# Side-chain replacements in a minibinder against a Muribaculaceae protein

The target is a mannosyl-glycoprotein endo-beta-N-acetylglucosamidase-like domain-containing protein from Muribaculaceae, possibly represented here by a single domain.

Target sequence: MGPTQIDPETMWLFVSQRNPDFPIEIAQAFYDVGQIYGIRGDVALCQSILETGWFLYTGGTAVRPEQHNYCGLGVTRKGIRGHAFKDPREGVTAQIQHLYAYASTGRLPKGEGLVDPRFSLVSRGVASTWHDLNGRWAANNHYGTQIMKLYADLCAFSASRQ

Starting binder sequence: MNGLTLKEKMKIVQDFLDELDRIEKALDEIGAGNPKNKPIADKLLKAVDKAQRDFMKALGQEV

The site centers on a target helix running from T145 to S160. Target H131, N141 and H142 lie toward one end, and target P3, Q5 and R40 toward the other. The 63-residue binder lays two helices against this surface. Its first follows target A159, A156, A152, K149 and T145, while its second meets target H131, M148, Y151 and C155 before ending in a short tail.

All structures and binding effects described here are computed, and none has been checked by experiment. Each design is made from the baseline, the best design so far, and compared with it.

## L20E

Binder L20, in the first helix, rests against target M148 and K149. Replacing it with glutamate is predicted to destabilize the complex. E20 touches target T145 instead, and binder V48 loses its contact with that threonine. A carboxylate is probably a poor partner for methionine and the hydrocarbon stem of lysine. The starting design remains the baseline.

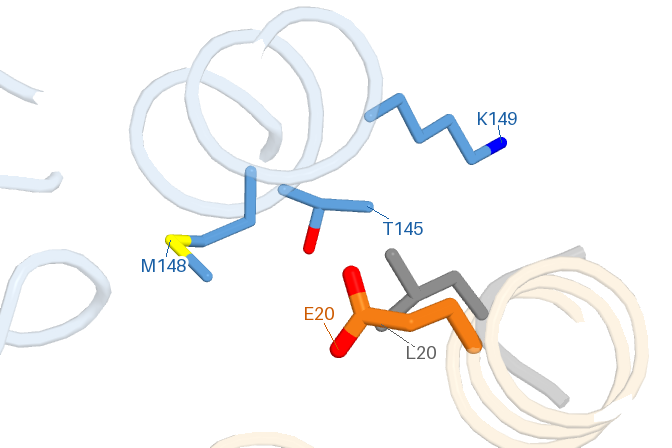
L20E is shown near target T145, M148 and K149, with the old side chain gray, the new one orange and target residues blue. Here and below, any dashes link polar atoms that lie close in one sampled model; some don't hold up in repeat predictions, and the text doesn't count them.

## Q52T

In the second helix, binder Q52 touches target M148. With threonine in its place, the modelled interface improves. T52 keeps that contact while its surroundings adjust: binder L20 reaches target T145, and binder V48 moves from T145 to target H131. Binder E24 loses its hydrogen bond to T145, and binder D49 leaves H131. The shorter side chain may let the helices settle more comfortably. Q52T is carried forward.

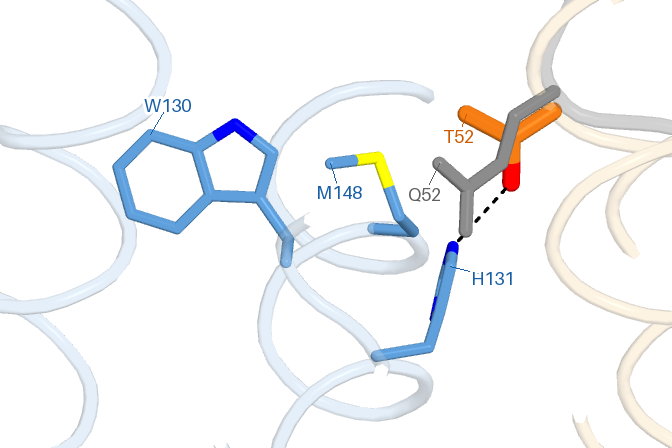
Q52T is shown with target W130, H131 and M148.

## L27V and M56V

Binder L27 contacts target H142, and binder M56 lies against target R40 and Y151. When both become valine, the design ranks far lower, and no reliable bound arrangement emerges. Valine has less reach than either residue and is less favorable in a helix, but the effects of the two replacements cannot be separated. Neither is kept.

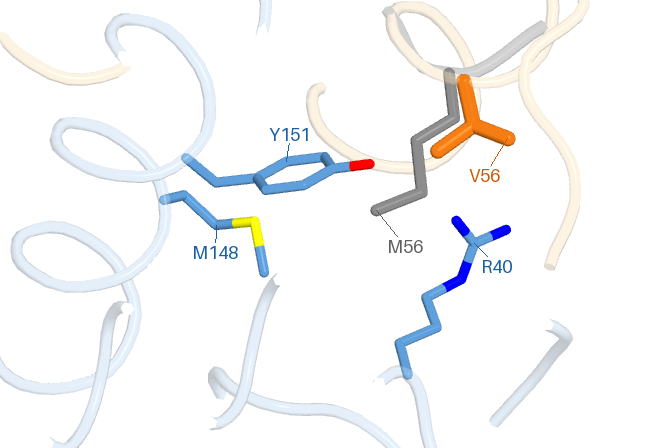
M56V is overlaid on the baseline pose beside target R40, M148 and Y151.

## A32S

Binder A32 sits in the loop between the helices, against target N141. A serine here leaves the ranking essentially unchanged. S32 only grazes N141, suggesting that the added hydroxyl finds little to do at this edge of the site. The baseline keeps alanine.

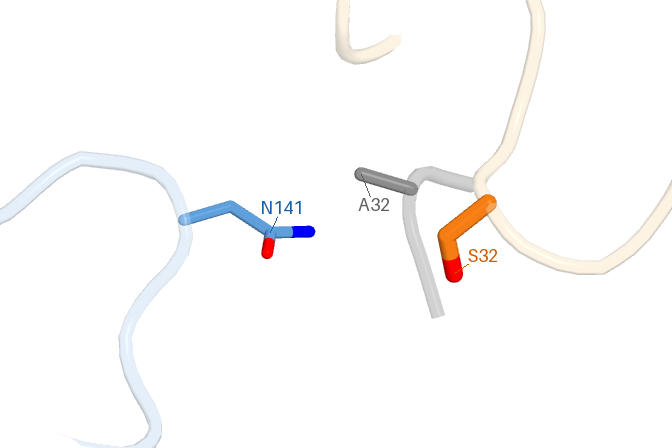
A32S is shown beside target N141.

## M56Q

This design changes binder M56, the neighbor of target R40 and Y151, to glutamine. It is predicted to bind much more weakly. Q56 hydrogen-bonds to the backbone of target W130 and H131 and touches target M148, and the whole binder shifts. Contacts rearrange as far away as binder L6 and K9, which both leave target A159. The amide probably needs polar partners where methionine does not, and its new hydrogen bonds appear to come at the expense of the overall fit. M56 stays.

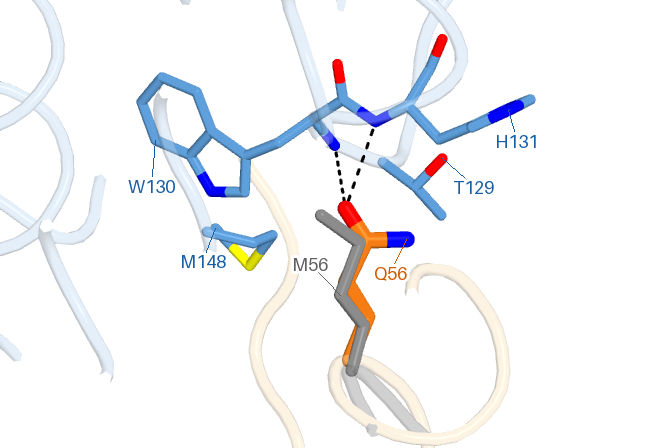
M56Q is shown with target T129, W130, H131 and M148, with the old binder overlaid on the new pose.

## D21E

Binder D21 forms a salt bridge with target K149. Lengthening it to glutamate makes little difference to predicted binding. E21 has no persistent target contact, so the bridge seems to contribute little, as is common for ion pairs exposed to water. The baseline is unchanged.

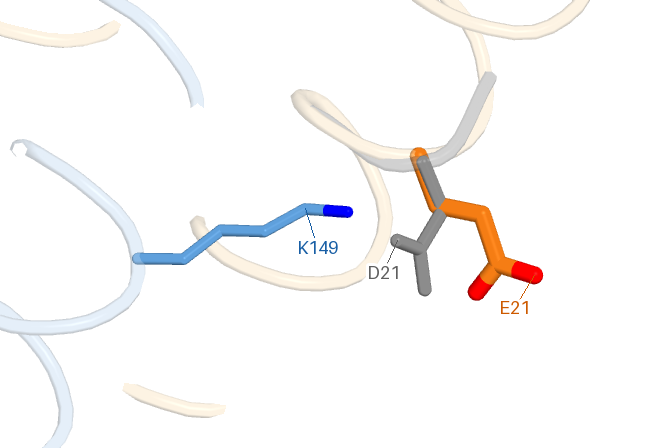
D21E is shown beside target K149.

## L17S

Binder L17 covers target K149 and A152. On replacement with serine, the modelled interface deteriorates. S17 makes no lasting contact with the target, and is probably too short and polar to cover this patch of helix. Leucine is retained.

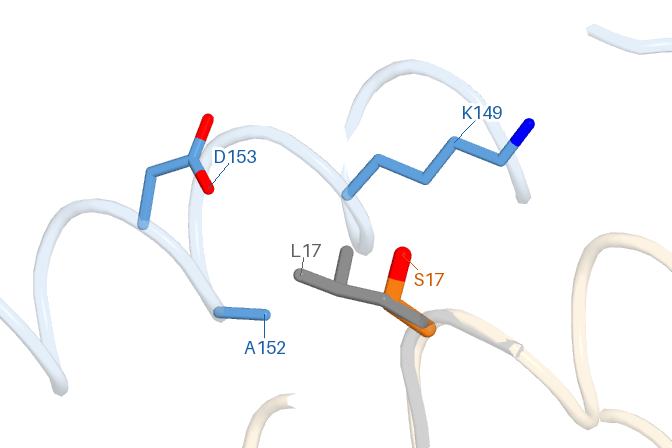
L17S is shown with target K149, A152 and D153.

## L20F

In the current baseline, binder L20 nestles among target T145, M148 and K149. The design with phenylalanine here ranks far lower and cannot be placed on the target with confidence. The rigid ring may be too large for the space. Together with L20E, this suggests that the position depends on both nonpolar character and shape. L20 stays.

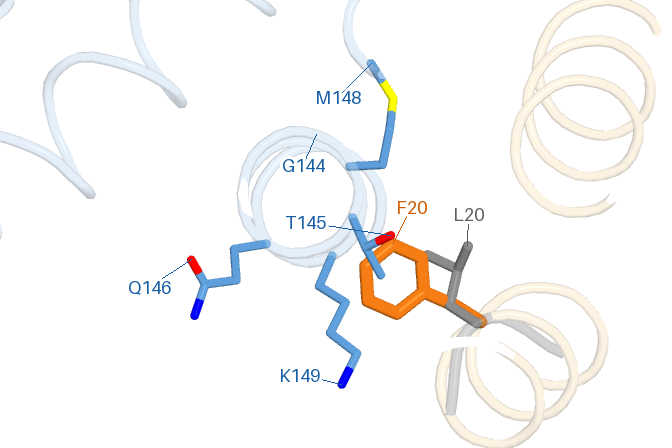
L20F is overlaid on the baseline pose near target T145, M148 and K149.

## E62D

In the binder's tail, E62 touches target P3 and makes a backbone hydrogen bond to target R40. Shortening it to aspartate gives a design that ranks about level with the baseline. D62 preserves both interactions, which apparently do not need the longer side chain. The replacement is not carried forward.

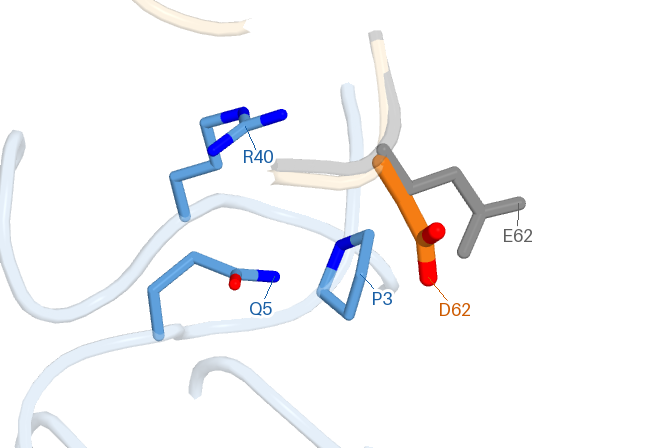
E62D is shown with target P3, Q5 and R40.

## E24N and A32N

Binder E24 lies against target H142 and T145, hydrogen-bonds to H142 and forms a salt bridge with target K149. Binder A32 touches target N141. Changing both to asparagine has no appreciable effect on predicted stability.

N24 gives up the salt bridge but hydrogen-bonds to both H142 and T145, while N32 hydrogen-bonds to N141. Gains and losses may cancel, or each may be small. The baseline keeps E24 and A32.

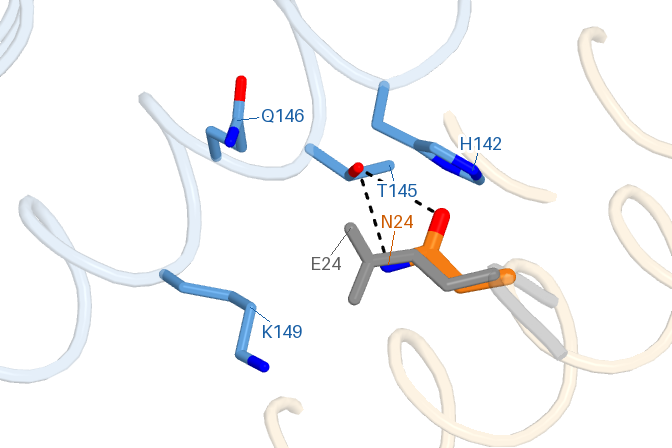
E24N is shown with target H142, T145, Q146 and K149.

## E62R

Arginine reverses the charge of binder E62, next to target P3 and R40. The modelled interface holds steady. R62 retains the P3 contact and the backbone hydrogen bond to R40. Since glutamate, aspartate and arginine fare alike, side-chain charge seems unimportant here. E62 remains in the baseline.

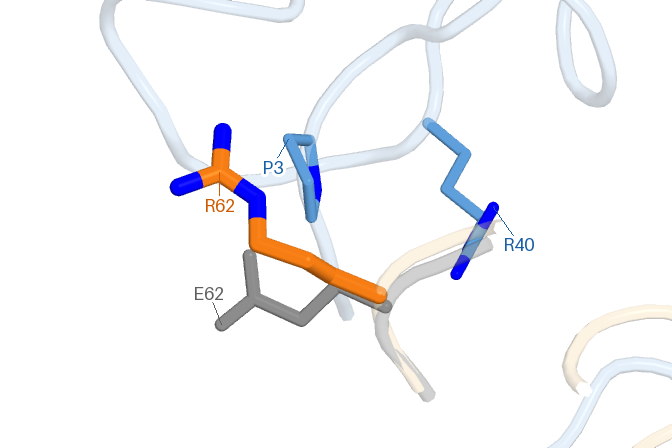
E62R is shown beside target P3 and R40.

## E24Q

Glutamine preserves the length of binder E24 but removes its charge, at a position contacting target H142, T145 and K149. This design is predicted to bind more tightly.

Q24 still lies against H142 and T145, but its hydrogen bond moves from H142 to T145 and the salt bridge disappears. Elsewhere, binder L20 loses touch with T145, and binder Q61 no longer rests against target Y151. A neutral amide may cost less to withdraw from water than a carboxylate, though the contacts alone do not explain the gain. E24Q joins Q52T in the baseline.

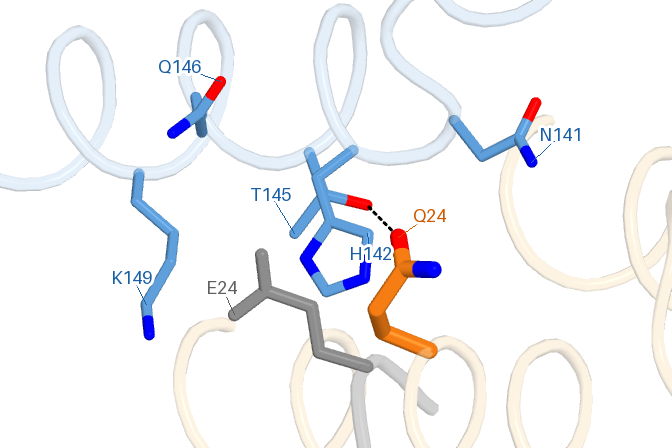
E24Q is shown with target H142, T145 and K149.

## Q24E and D49S

Binder Q24, which touches target H142 and hydrogen-bonds to target T145, returns to glutamate, while binder D49, against target T129, becomes serine. The pair is predicted to destabilize the complex.

E24 recovers its H142 hydrogen bond and its salt bridge with target K149, and S49 only brushes target T129 and H131. Binder L20 regains T145, and binder T52 gains a hydrogen bond to H131. Undoing E24Q could account for the decline, so the effect of D49S is uncertain. The baseline stands.

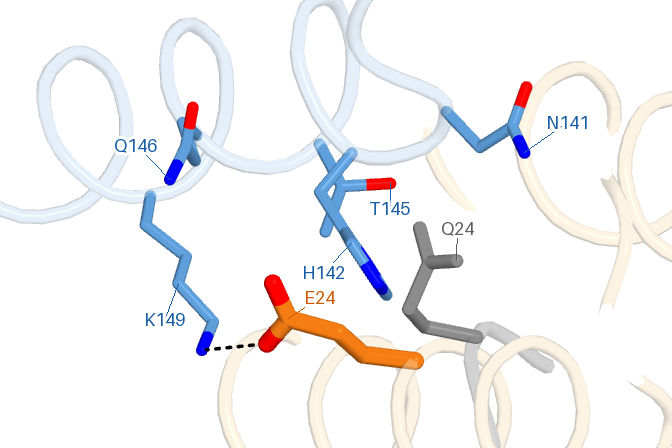
Q24E is shown near target H142, T145 and K149.

## V63Y

The binder's terminal residue, V63, makes only glancing contact with target R40. With tyrosine there, the design ranks lower. Y63 skims target M1 and R40, and binder Q61 settles back against target Y151. These contacts offer no clear reason for the loss, and valine stays.

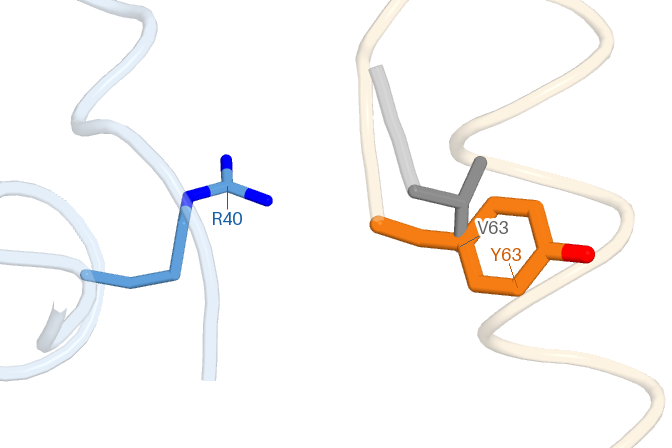
V63Y is shown beside target R40.

## F16V

The ring of binder F16 spans target M148 and A152. Replacing it with valine sends the design far down the ranking, with no dependable model of the bound state. Valine probably cannot reach across to the small alanine and fill the space beside the methionine, leaving a gap in the middle of the interface. F16 is retained.

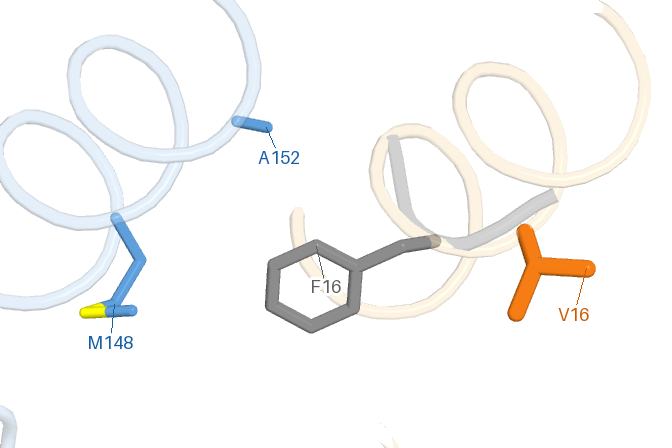
F16V is overlaid on the baseline pose with target M148 and A152.

## L45K and Q61R

Binder L45, in slight contact with target H131, becomes lysine. Binder Q61, which touches target Q5 and hydrogen-bonds to target R40 and Y151, becomes arginine. The modelled interface deteriorates sharply.

K45 lies along H131 and forms a salt bridge with target D132. R61 contacts target Q5, I6 and C155 but lacks glutamine's hydrogen bonds, and binder F16 loses target M148. Those losses, perhaps with repulsion near R40, may outweigh the new bridge, although neither replacement is tested alone. Both are dropped.

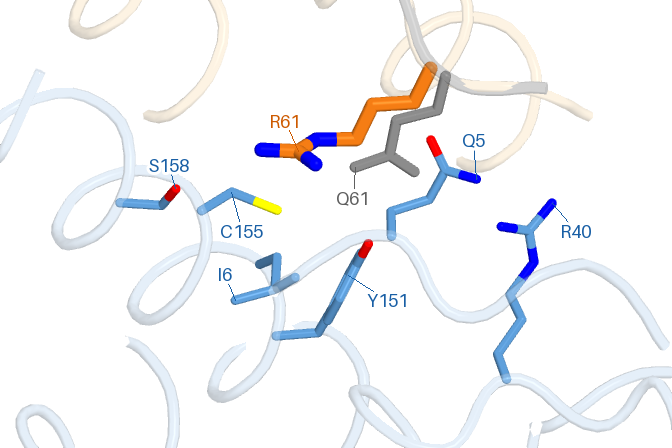
Q61R is shown with target Q5, I6, R40, Y151 and C155.

## Q24E and V48A

Binder Q24, beside target H142 and T145, becomes glutamate, and binder V48, against target H131, becomes alanine. Together they are predicted to stabilize the complex.

E24 makes a backbone hydrogen bond to H142, a hydrogen bond to T145 and a salt bridge with target K149. A48 still touches H131, which now also meets binder L45 and hydrogen-bonds with binder T52. Binder M56 reaches target M148, while binder E62 loses its backbone hydrogen bond to target R40.

Only V48A distinguishes this design from the earlier, lower-ranked Q52T baseline, which points to alanine as the source of the gain. Its small size may let the second helix sit closer to the target. The new baseline carries E24, A48 and T52.

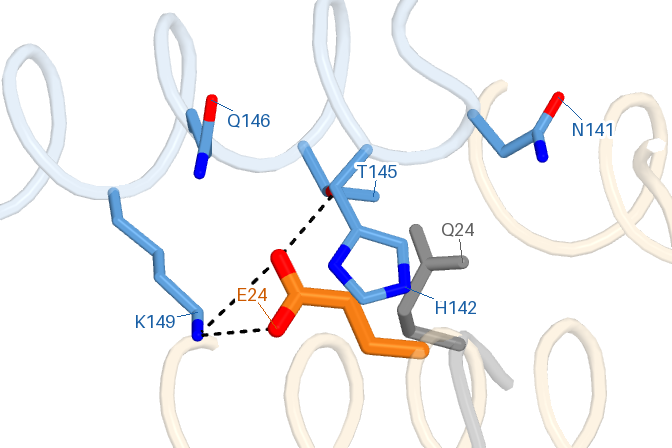
Q24E is shown among target N141, H142, T145, Q146 and K149.

## L45Y

Binder L45 now leans on target H131. Exchanging it for tyrosine leaves predicted binding about the same. Y45 instead touches target N134 and hydrogen-bonds to target N141, apparently an even trade. The baseline keeps leucine.

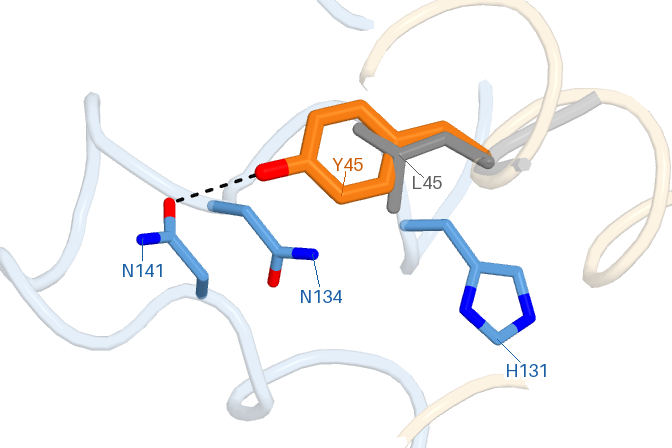
L45Y is shown with target H131, N134 and N141.

## The resulting design

The best design overall comes from the Q24E and V48A step. Because position 24 is back to its original glutamate, it differs from the start only by V48A and Q52T. It ranks far higher than the start, and its interface is modelled with confidence.

Final binder sequence: MNGLTLKEKMKIVQDFLDELDRIEKALDEIGAGNPKNKPIADKLLKAADKATRDFMKALGQEV

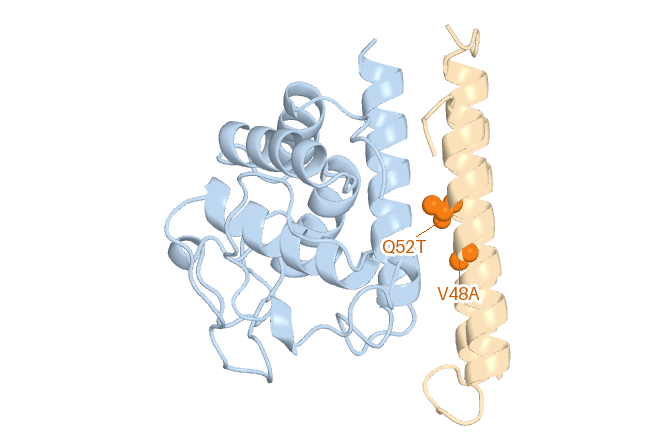
The final complex is shown with the target pale blue, the binder pale orange and the side chains changed by V48A and Q52T as orange spheres.

## What this target wants from a binder

The predictions favor a fitted nonpolar face along the target helix. Binder F16, L17 and L20 cover target M148, K149 and A152, with an aromatic ring preferred at 16 and leucine at 17 and 20. Methionine is favored at binder 56, against target R40, M148 and Y151. Binder V13, F55 and L59 extend this face, though they are not varied. Near target H131 and M148, compact residues fare better: alanine at binder 48 and threonine at 52.

Among the binder's polar positions, glutamine outranks glutamate at 24 when 48 is valine, but is untested alongside A48. Q61 appears worth keeping for its hydrogen bonds to target R40 and Y151, although the evidence comes from a paired replacement. Binder positions 21, 32 and 62 tolerate the alternatives tried, and 45 accepts tyrosine.

The models argue against shrinking binder F16 or L17, placing glutamate or phenylalanine at 20, putting a polar amide at 56, or ending the chain with tyrosine. They favor preserving close nonpolar packing over adding a hydrogen bond or salt bridge that disturbs it.